Fitting a nanobody to a phage tail assembly protein

The surface this nanobody covers, on a phage tail assembly protein from Burkholderiales, is mostly helical, with aromatic and aliphatic side chains beside a charged stretch that runs into a loop.

Target: MAIKKGNAPKTIPAKLTIKGQGETNALNLTYRNLKSTEFKDFVESLQGKKDPFYPSVAVHIVAEWDTDYSLSIEGMQELEDERPGTLRAIIEGFHKSRQFALEKN

Starting nanobody: QVQLVESGGGLAKPGGSLRLSCVATGTIFNVLFQGWYRQAPGKDRELVAEIVLYGAIVYADSVKGRFTISRDDAKNAVYLQMSDLKSEDTAVYYCNILGSVNPDNPDDLRNYWGQGTRVTVSS

Co-folded model of the target and the binder:
């Protein structure tokens, strides 16, 4: 599909494989494909505020997922409390899913 | 392989200051997170300070206003300036970087951890 102005996907489905606590888990989710400037502005807007940084970013970038945690600050905090490191993994997946790169042989 | 080498730990009195340094032995590309964690005896490792997306900085509540994270890209270094030290700051401090060492595959993100540098704050 040719690259044209305004035709970037609005959402990106992803499957994360997360290891920890003796388990390997699949997390299926859909990211909001924010424009880079919009995401940068959002991240900068969190600076100096009391809002919890990682939960706030996760709520902002995840449109839907296959877990029963709510897509809210509280749900993100509960998930992280039970499975530490998951919010960083979600943000890592967001970064990877949006980056364009030349495909290699 | 890339190694993270921490320095600057040691013994301090309450109210004192220390400056931790973390230097990578090679180039890490596409750095997503870089910062400091600590682990006190009998406790879980916890985030202290981190430089994240677009240069945003996150601090643990317990160190806000006392600790400052910074970096020097020319020296490939990350620093933690610790001021107004308290006994609860006693821990082994670890440098952490999430990034890629492969310039041909910048999406190959890996966690790199230093060996740790011990900080002891006692009267």
């Amino acid at each position: 599909m040719a690259i044209k102005k305004g035709n970037a996907p609005k959402t990106i489905p992803a499957k994360l494989t997360i290891k920890g606590q003796g388990e390997t888990n699949a997390l299926n989710l859909t990211y909001r494909n924010l424009k880079s400037t919009e995401f940068k502005d959002f991240v900068e807007s969190l600076q100096g505020k009391k809002d919890p940084f990682y939960p706030s970013v996760a709520v902002h970038i995840v449109a839907e997922w296959d877990t029963d945690y709510s897509l809210s600050i509280e749900g993100m905090q509960e998930l992280e409390d039970e499975r530490p490191g998951t919010l960083r993994a979600i943000i890592e997946g967001f970064h990877k899913s949006r980056q364009f790169a030349l495909e290699k042989n | 392989q890339v190694q993270l080498v921490e320095s600057g730990g040691g013994l301090a009195k309450p109210g004192g200051s220390l400056r931790l340094s973390c230097v990578a032995t090679g180039t890490i590309f596409n750095v997503l997170f870089q910062g400091w964690y600590r682990q006190a005896p009998g406790k879980d490792r916890e985030l202290v300070a981190e430089i994240v997306l677009y240069g945003a900085i996150v601090y643990a509540d317990s160190v806000k206003g006392r600790f400052t994270i910074s970096r020097d890209d020319a020296k490939n270094a990350v620093y933690l300036q610790m001021s107004d030290l308290k006994s609860e700051d006693t821990a082994v401090y670890y440098c952490n970087i999430l990034g890629s060492v492969n310039p041909d595959n910048p999406d190959d993100l890996r966690n790199y951890w230093g060996q740790g540098t011990r900080v002891t704050v006692s009267s």

All structures and all gains or losses in binding are computed, and none has been checked by measurement. Numbering is sequential along each chain and follows no antibody scheme. Each step makes replacements in the incumbent, the best binder so far.

1. Binder Leu32 in CDR1 rests on target Glu92 and His95, and binder Ala56 in CDR2 on target Gln47 and Phe53. Could L32I/A56P cost the binder some grip? Prediction: Yes, the grip loosens greatly. No reliable binding arrangement emerges. Proline may distort CDR2, but the two replacements cannot be judged separately.

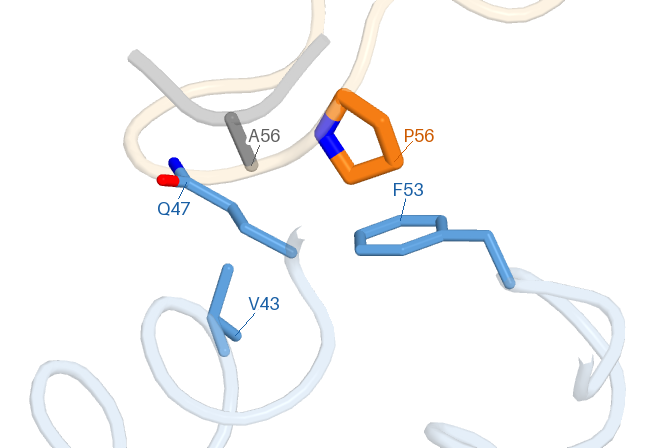
A56P near target Val43, Gln47 and Phe53, with the old side chain gray, the new one orange and target residues blue. Each close-up shows one of several predicted models, with close polar atoms joined by dashes; the text follows the consensus of the predictions, so the two can differ.

2. Binder Leu98 in CDR3 lies against target Glu92. Is L98N expected to strengthen or weaken binding? Prediction: It strengthens binding, and this variant becomes the incumbent. The asparagine only grazes target Arg88 and Glu92. A small polar side chain probably suits these charged neighbors better than a hydrophobic one.

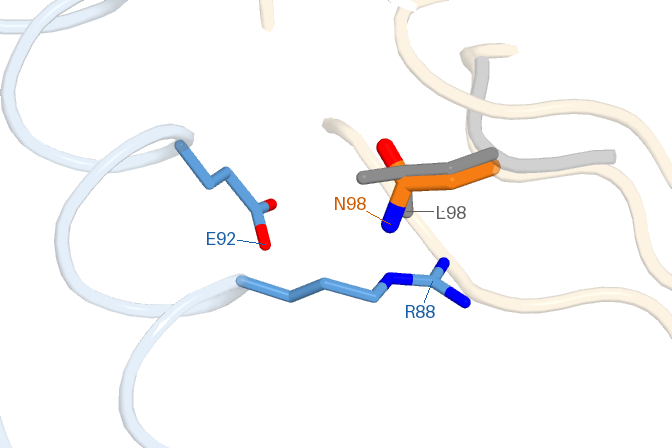
L98N beside target Arg88 and Glu92.

3. Binder Tyr54 in CDR2 covers target Phe39, Lys40 and Val43. Is the Y54N variant going to bind worse? Prediction: Yes, far worse. The nanobody can no longer be placed with confidence, which suggests that this helical patch needs a broad ring, for which a small amide is a poor substitute.

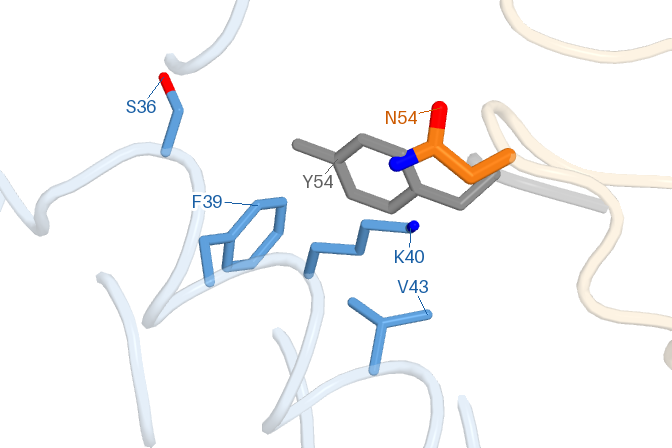
Y54N laid onto the incumbent's pose, near target Phe39, Lys40 and Val43.

4. Binder Ile57 in CDR2 hydrogen-bonds through its backbone to target Gln47, while binder Asp107 in CDR3 touches target Gln99. True or false: I57M/D107K strengthens binding. Prediction: True, binding improves, and both replacements carry forward. The lysine rests on target Gln99 and hydrogen-bonds to its backbone, the methionine merely brushes target Gln47, and binder Leu53 now reaches target Val57. Lysine's length may help, though neither replacement is tested alone.

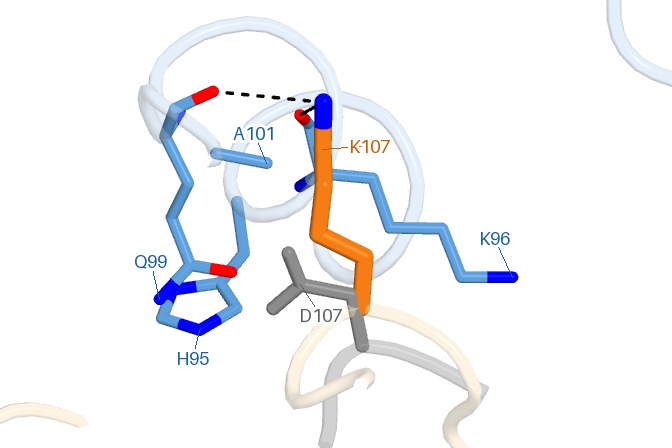
D107K among target His95, Lys96, Gln99 and Ala101.

5. Binder Tyr54 sits on target Phe39, Lys40 and Val43, while its CDR2 neighbor Gly55 has no lasting contact. Does Y54F/G55S tend to improve or spoil binding? Prediction: It tends to spoil it. Phenylalanine keeps the ring's partners and serine gains none, but binder Leu53 loses target Phe53 and Val57. Losing either the hydroxyl or glycine's flexibility may shift the loop.

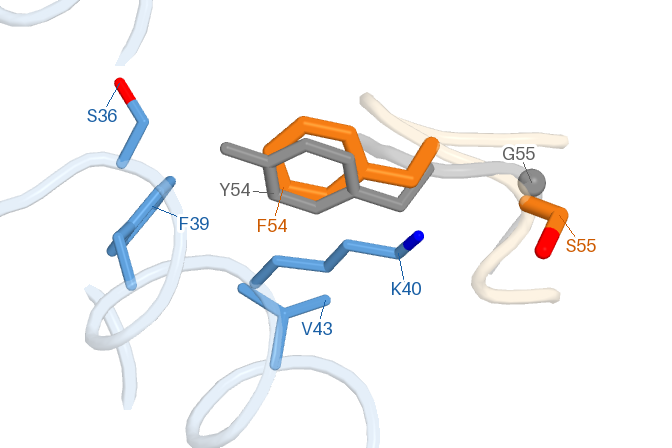
Y54F/G55S beside target Phe39, Lys40 and Val43.

6. Binder Leu109 in CDR3 leans on target Glu92 and Lys96. Could L109F cost some grip? Prediction: Yes, the grip loosens. The ring touches the same residues, so the contacts leave the loss unexplained.

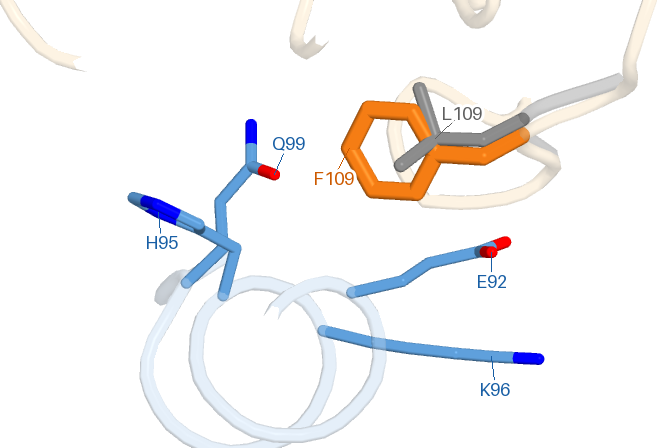
L109F near target Glu92, His95 and Lys96.

7. Binder Leu32 meets target Glu92 and His95. Should L32Y strengthen or weaken binding? Prediction: It weakens binding sharply. Tyrosine keeps target His95 and hydrogen-bonds to Gln99 but leaves Glu92. Despite further hydrogen bonds elsewhere, binder Val52 loses target Tyr54, and binder Leu53 loses target Phe39 and Val43. The larger ring may lever CDR2 off its hydrophobic patch.

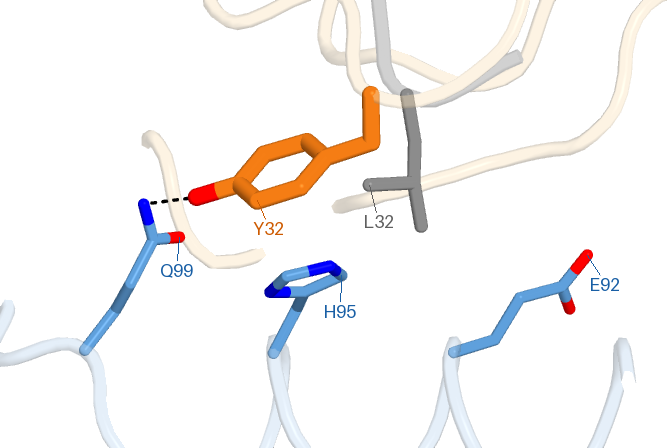
L32Y with target Glu92, His95 and Gln99.

8. In the binder's CDR1, Leu32 contacts target Glu92 and His95, and Phe33 nestles against target Tyr54, Arg88 and Ile91. Is L32M/F33L going to bind worse? Prediction: Yes, much worse. No dependable complex is found. Losing a ring that spans nonpolar and charged surface is a plausible cause, although methionine may contribute.

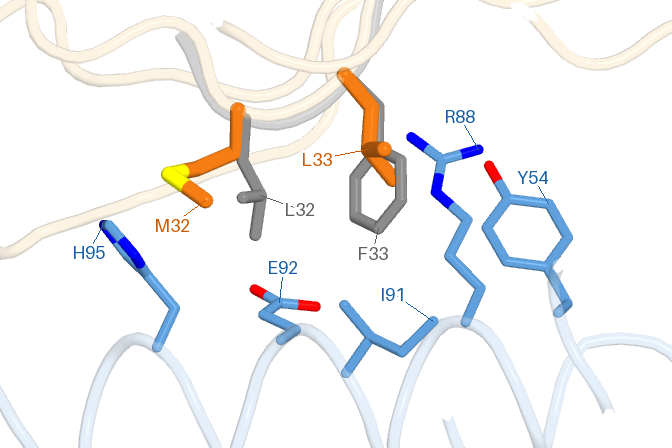
L32M/F33L laid onto the incumbent's pose, near target Tyr54, Arg88, Ile91, Glu92 and His95.

9. Binder Phe33 touches target Tyr54, Arg88 and Ile91, and binder Val58 in CDR2 touches target Phe53 and Tyr54. True or false: F33V/V58I strengthens binding. Prediction: False; binding gets far weaker. The binder's placement becomes uncertain. Valine probably cannot fill the ring's space, but crowding by isoleucine is also possible.

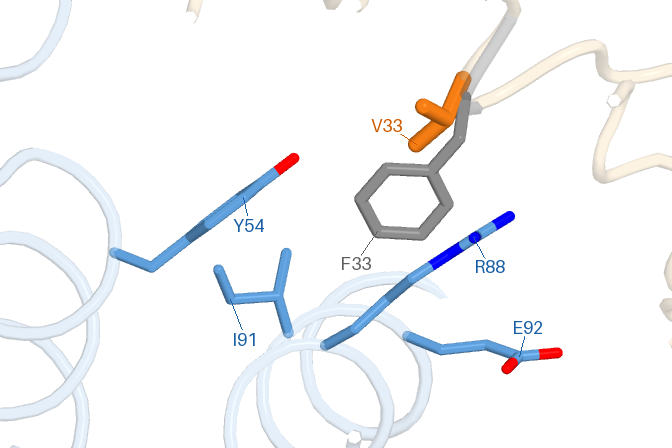
F33V laid onto the incumbent's pose, near target Tyr54, Arg88 and Ile91.

10. Binder Tyr54 covers target Phe39, Lys40 and Val43, and binder Asn111 in CDR3 hydrogen-bonds to target Arg88. Would Y54N/N111D tend to improve or spoil binding? Prediction: It tends to spoil it. The aspartate forms a salt bridge with target Arg88 but lies near the like-charged Glu92. The new asparagine only skims target Lys40, and binder Leu53 loses target Phe53, Val57 and Ile91. Lost packing seems to outweigh the new charge pair.

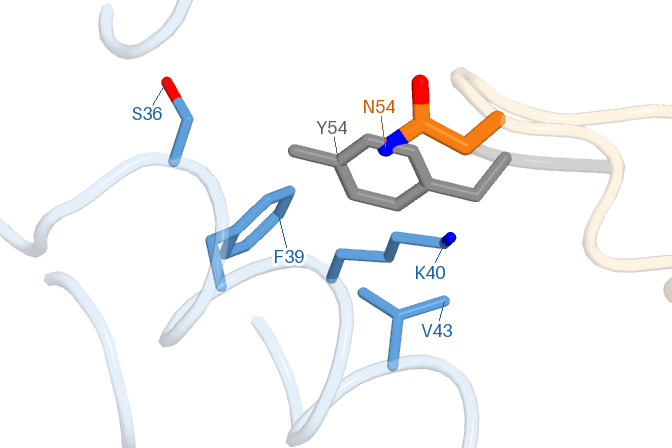
Y54N beside target Phe39, Lys40 and Val43.

11. Binder Phe33 rests on target Tyr54, Arg88 and Ile91, and the binder's own Tyr54 on target Phe39, Lys40 and Val43. Could F33A/Y54W cost some grip? Prediction: Yes, a great deal. The model settles on no convincing complex. Alanine may leave a cavity, tryptophan may be too bulky, or both.

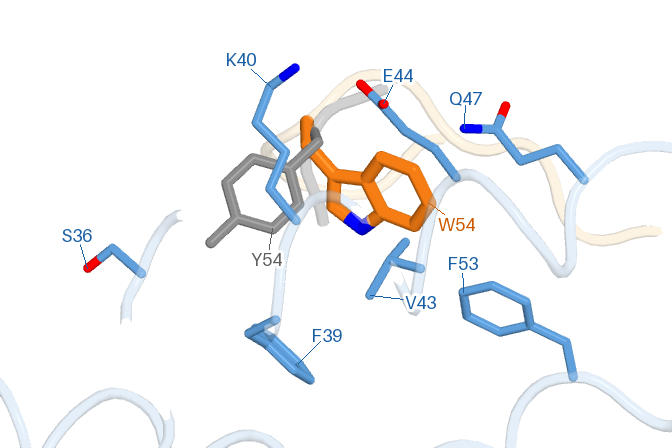
Y54W laid onto the incumbent's pose, near target Phe39, Lys40, Val43 and Gln47.

12. Binder Asn111 hydrogen-bonds to target Arg88. Is N111Y expected to strengthen or weaken binding? Prediction: Neither; binding stays about the same, and the incumbent remains. Tyrosine bonds to target Glu92 instead, and the backbone of binder Met57 bonds to target Gln47. The exchange of polar partners appears roughly even.

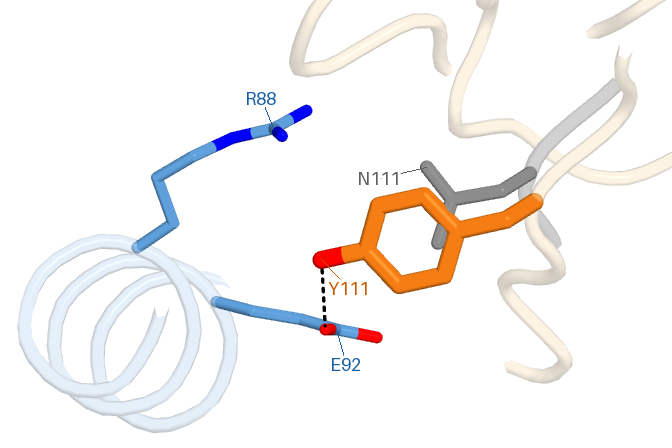
N111Y with target Arg88 and Glu92.

13. Binder Leu32 lies against target Glu92 and His95, while binder Asn96 in CDR3 hydrogen-bonds to target Arg88. Is L32I/N96S going to bind worse? Prediction: Yes, worse. Isoleucine keeps leucine's partners, but serine hardly reaches the arginine, and binder Leu53 loses target Val43, Phe53 and Val57. Either serine's shortness or isoleucine's branching near the backbone could be responsible.

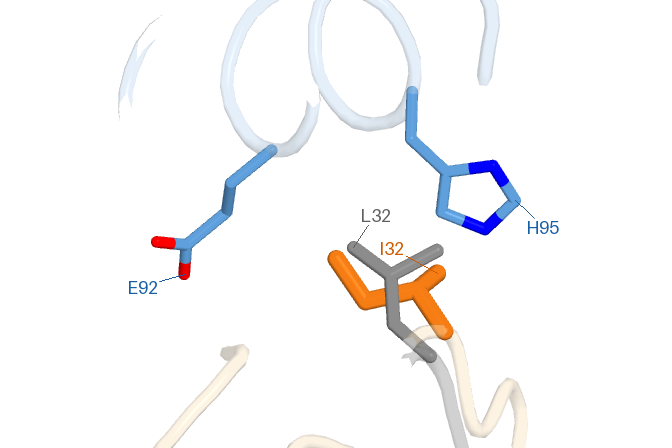
L32I beside target Glu92 and His95.

14. Glu50 in the binder's framework touches and hydrogen-bonds to target Tyr54. True or false: E50Y strengthens binding. Prediction: False; binding gets much weaker. No trustworthy docking results. A bulky neutral ring probably crowds this site and removes a negative charge suited to nearby target Arg88.

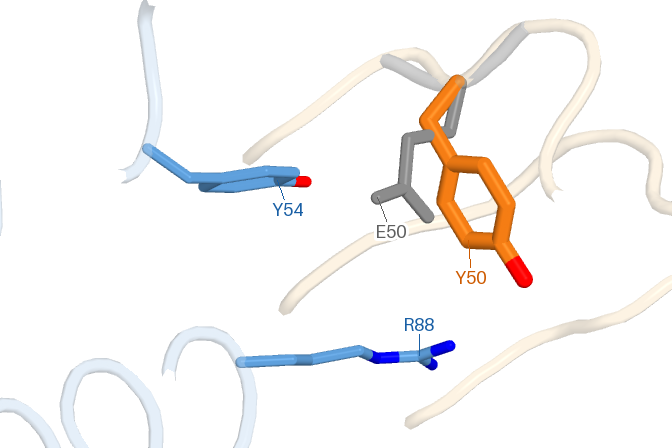
E50Y laid onto the incumbent's pose, near target Tyr54 and Arg88.

15. Binder Leu32 contacts target Glu92 and His95, and binder Leu109 contacts target Glu92 and Lys96. Does L32N/L109F tend to improve or spoil binding? Prediction: It spoils it badly. Asparagine scarcely meets the old partners, and binder Asn111 loses its hydrogen bond to target Arg88, although the phenylalanine and binder Leu53 both gain target His95. The loss exceeds that of L109F alone, suggesting that leucine's packing at binder position 32 matters.

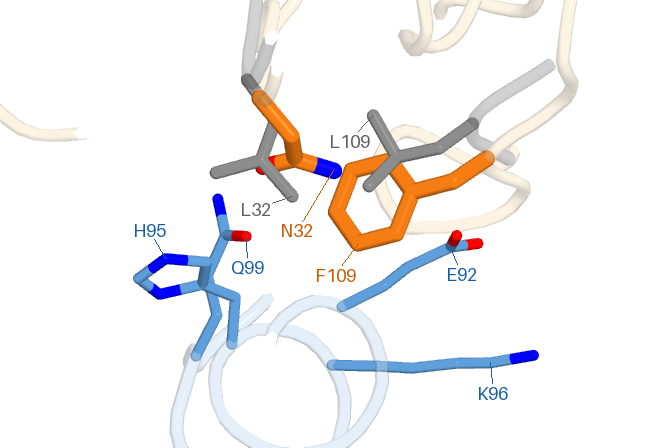
L32N/L109F near target Glu92, His95 and Lys96.

16. Binder Asn30 in CDR1 lightly touches target His95 and Gln99, and binder Asn111 hydrogen-bonds to target Arg88. Could N30W/N111D cost some grip? Prediction: No, the grip tightens, and this variant becomes the incumbent. Aspartate forms a salt bridge with target Arg88, which loses its hydrogen bond to binder Tyr37. Target His95 gains packing from binder Leu109 and a backbone hydrogen bond from binder Pro106. The salt bridge is a likely contributor, but the tryptophan, despite making no stable contact, could act indirectly.

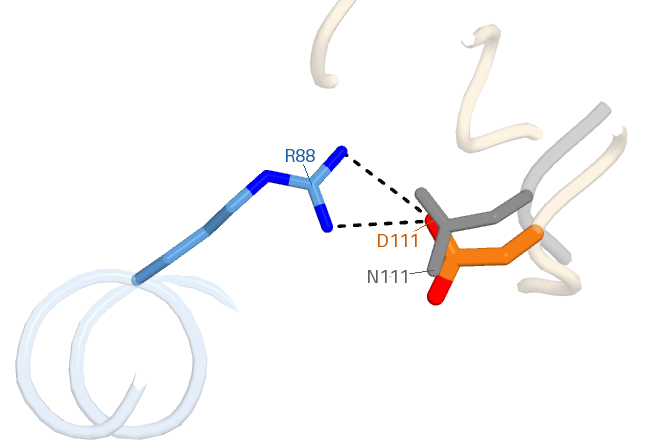
N111D beside target Arg88.

17. Binder Leu109 now rests on target Glu92, His95 and Lys96. Should L109F strengthen or weaken binding in this setting? Prediction: It weakens binding. The ring retains only target Lys96, and binder Pro106 loses its bond to target His95, despite some contacts gained elsewhere. A rigid, flat ring seems to fit this helix less well than leucine.

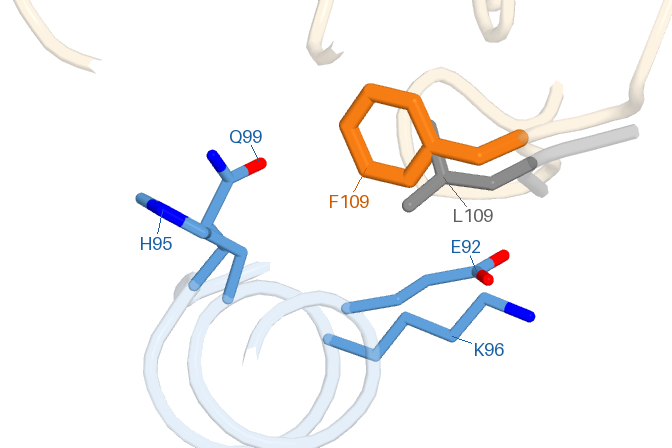
L109F among target Glu92, His95, Lys96 and Gln99.

18. Binder Ala56 touches target Phe53. Is the A56V variant going to bind worse? Prediction: Yes, worse. Valine adds target Val43 and Gln47 as partners, but binder Glu50 and Val52 lose their packing against target Tyr54, and binder Leu53 loses target Phe53. The extra bulk may wedge its neighbors away.

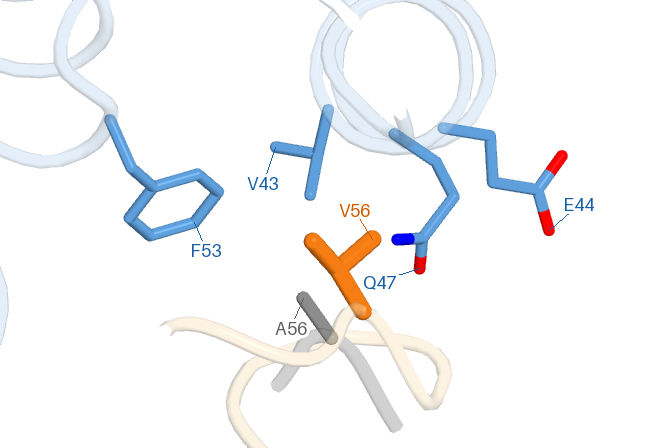
A56V near target Val43, Gln47 and Phe53.

The best design is the incumbent from step 16, carrying N30W/I57M/L98N/D107K/N111D. It is predicted to bind far better than the start, with moderate confidence in the modelled interface.

Final nanobody: QVQLVESGGGLAKPGGSLRLSCVATGTIFWVLFQGWYRQAPGKDRELVAEIVLYGAMVYADSVKGRFTISRDDAKNAVYLQMSDLKSEDTAVYYCNINGSVNPDNPKDLRDYWGQGTRVTVSS

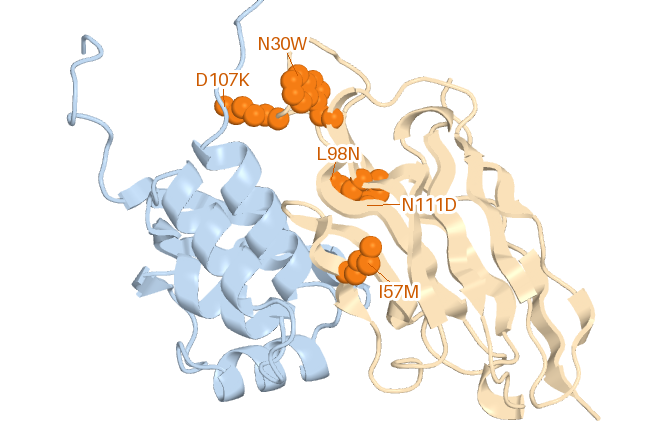
The final complex, with the target pale blue, the binder pale orange and side chains that differ from the start as orange spheres.

On the target's nonpolar patch, the predictions favor a closely fitted CDR2: binder Leu53 and Tyr54 over target Phe39 and Val43, valines at 52 and 58 against target Phe53 and Tyr54, and a small alanine at 56. They also favor the ring of binder Phe33 against target Tyr54, Arg88 and Ile91, and leucines at binder positions 32 and 109 along target Glu92 and His95.

Around target Arg88, they favor acidic or small polar side chains: binder Glu50, Asn96, Asn98 and Asp111. Along the target's loop, binder Lys107 meets target Gln99, and binder Asp104, never varied, pairs with target Lys104. The preferences at binder positions 33, 58, 96 and 107, and for Asp111, rest on paired replacements. The predictions argue against rings at binder positions 32, 50 and 109, smaller side chains at 33 and 54, and new contacts that come at the expense of CDR2 packing.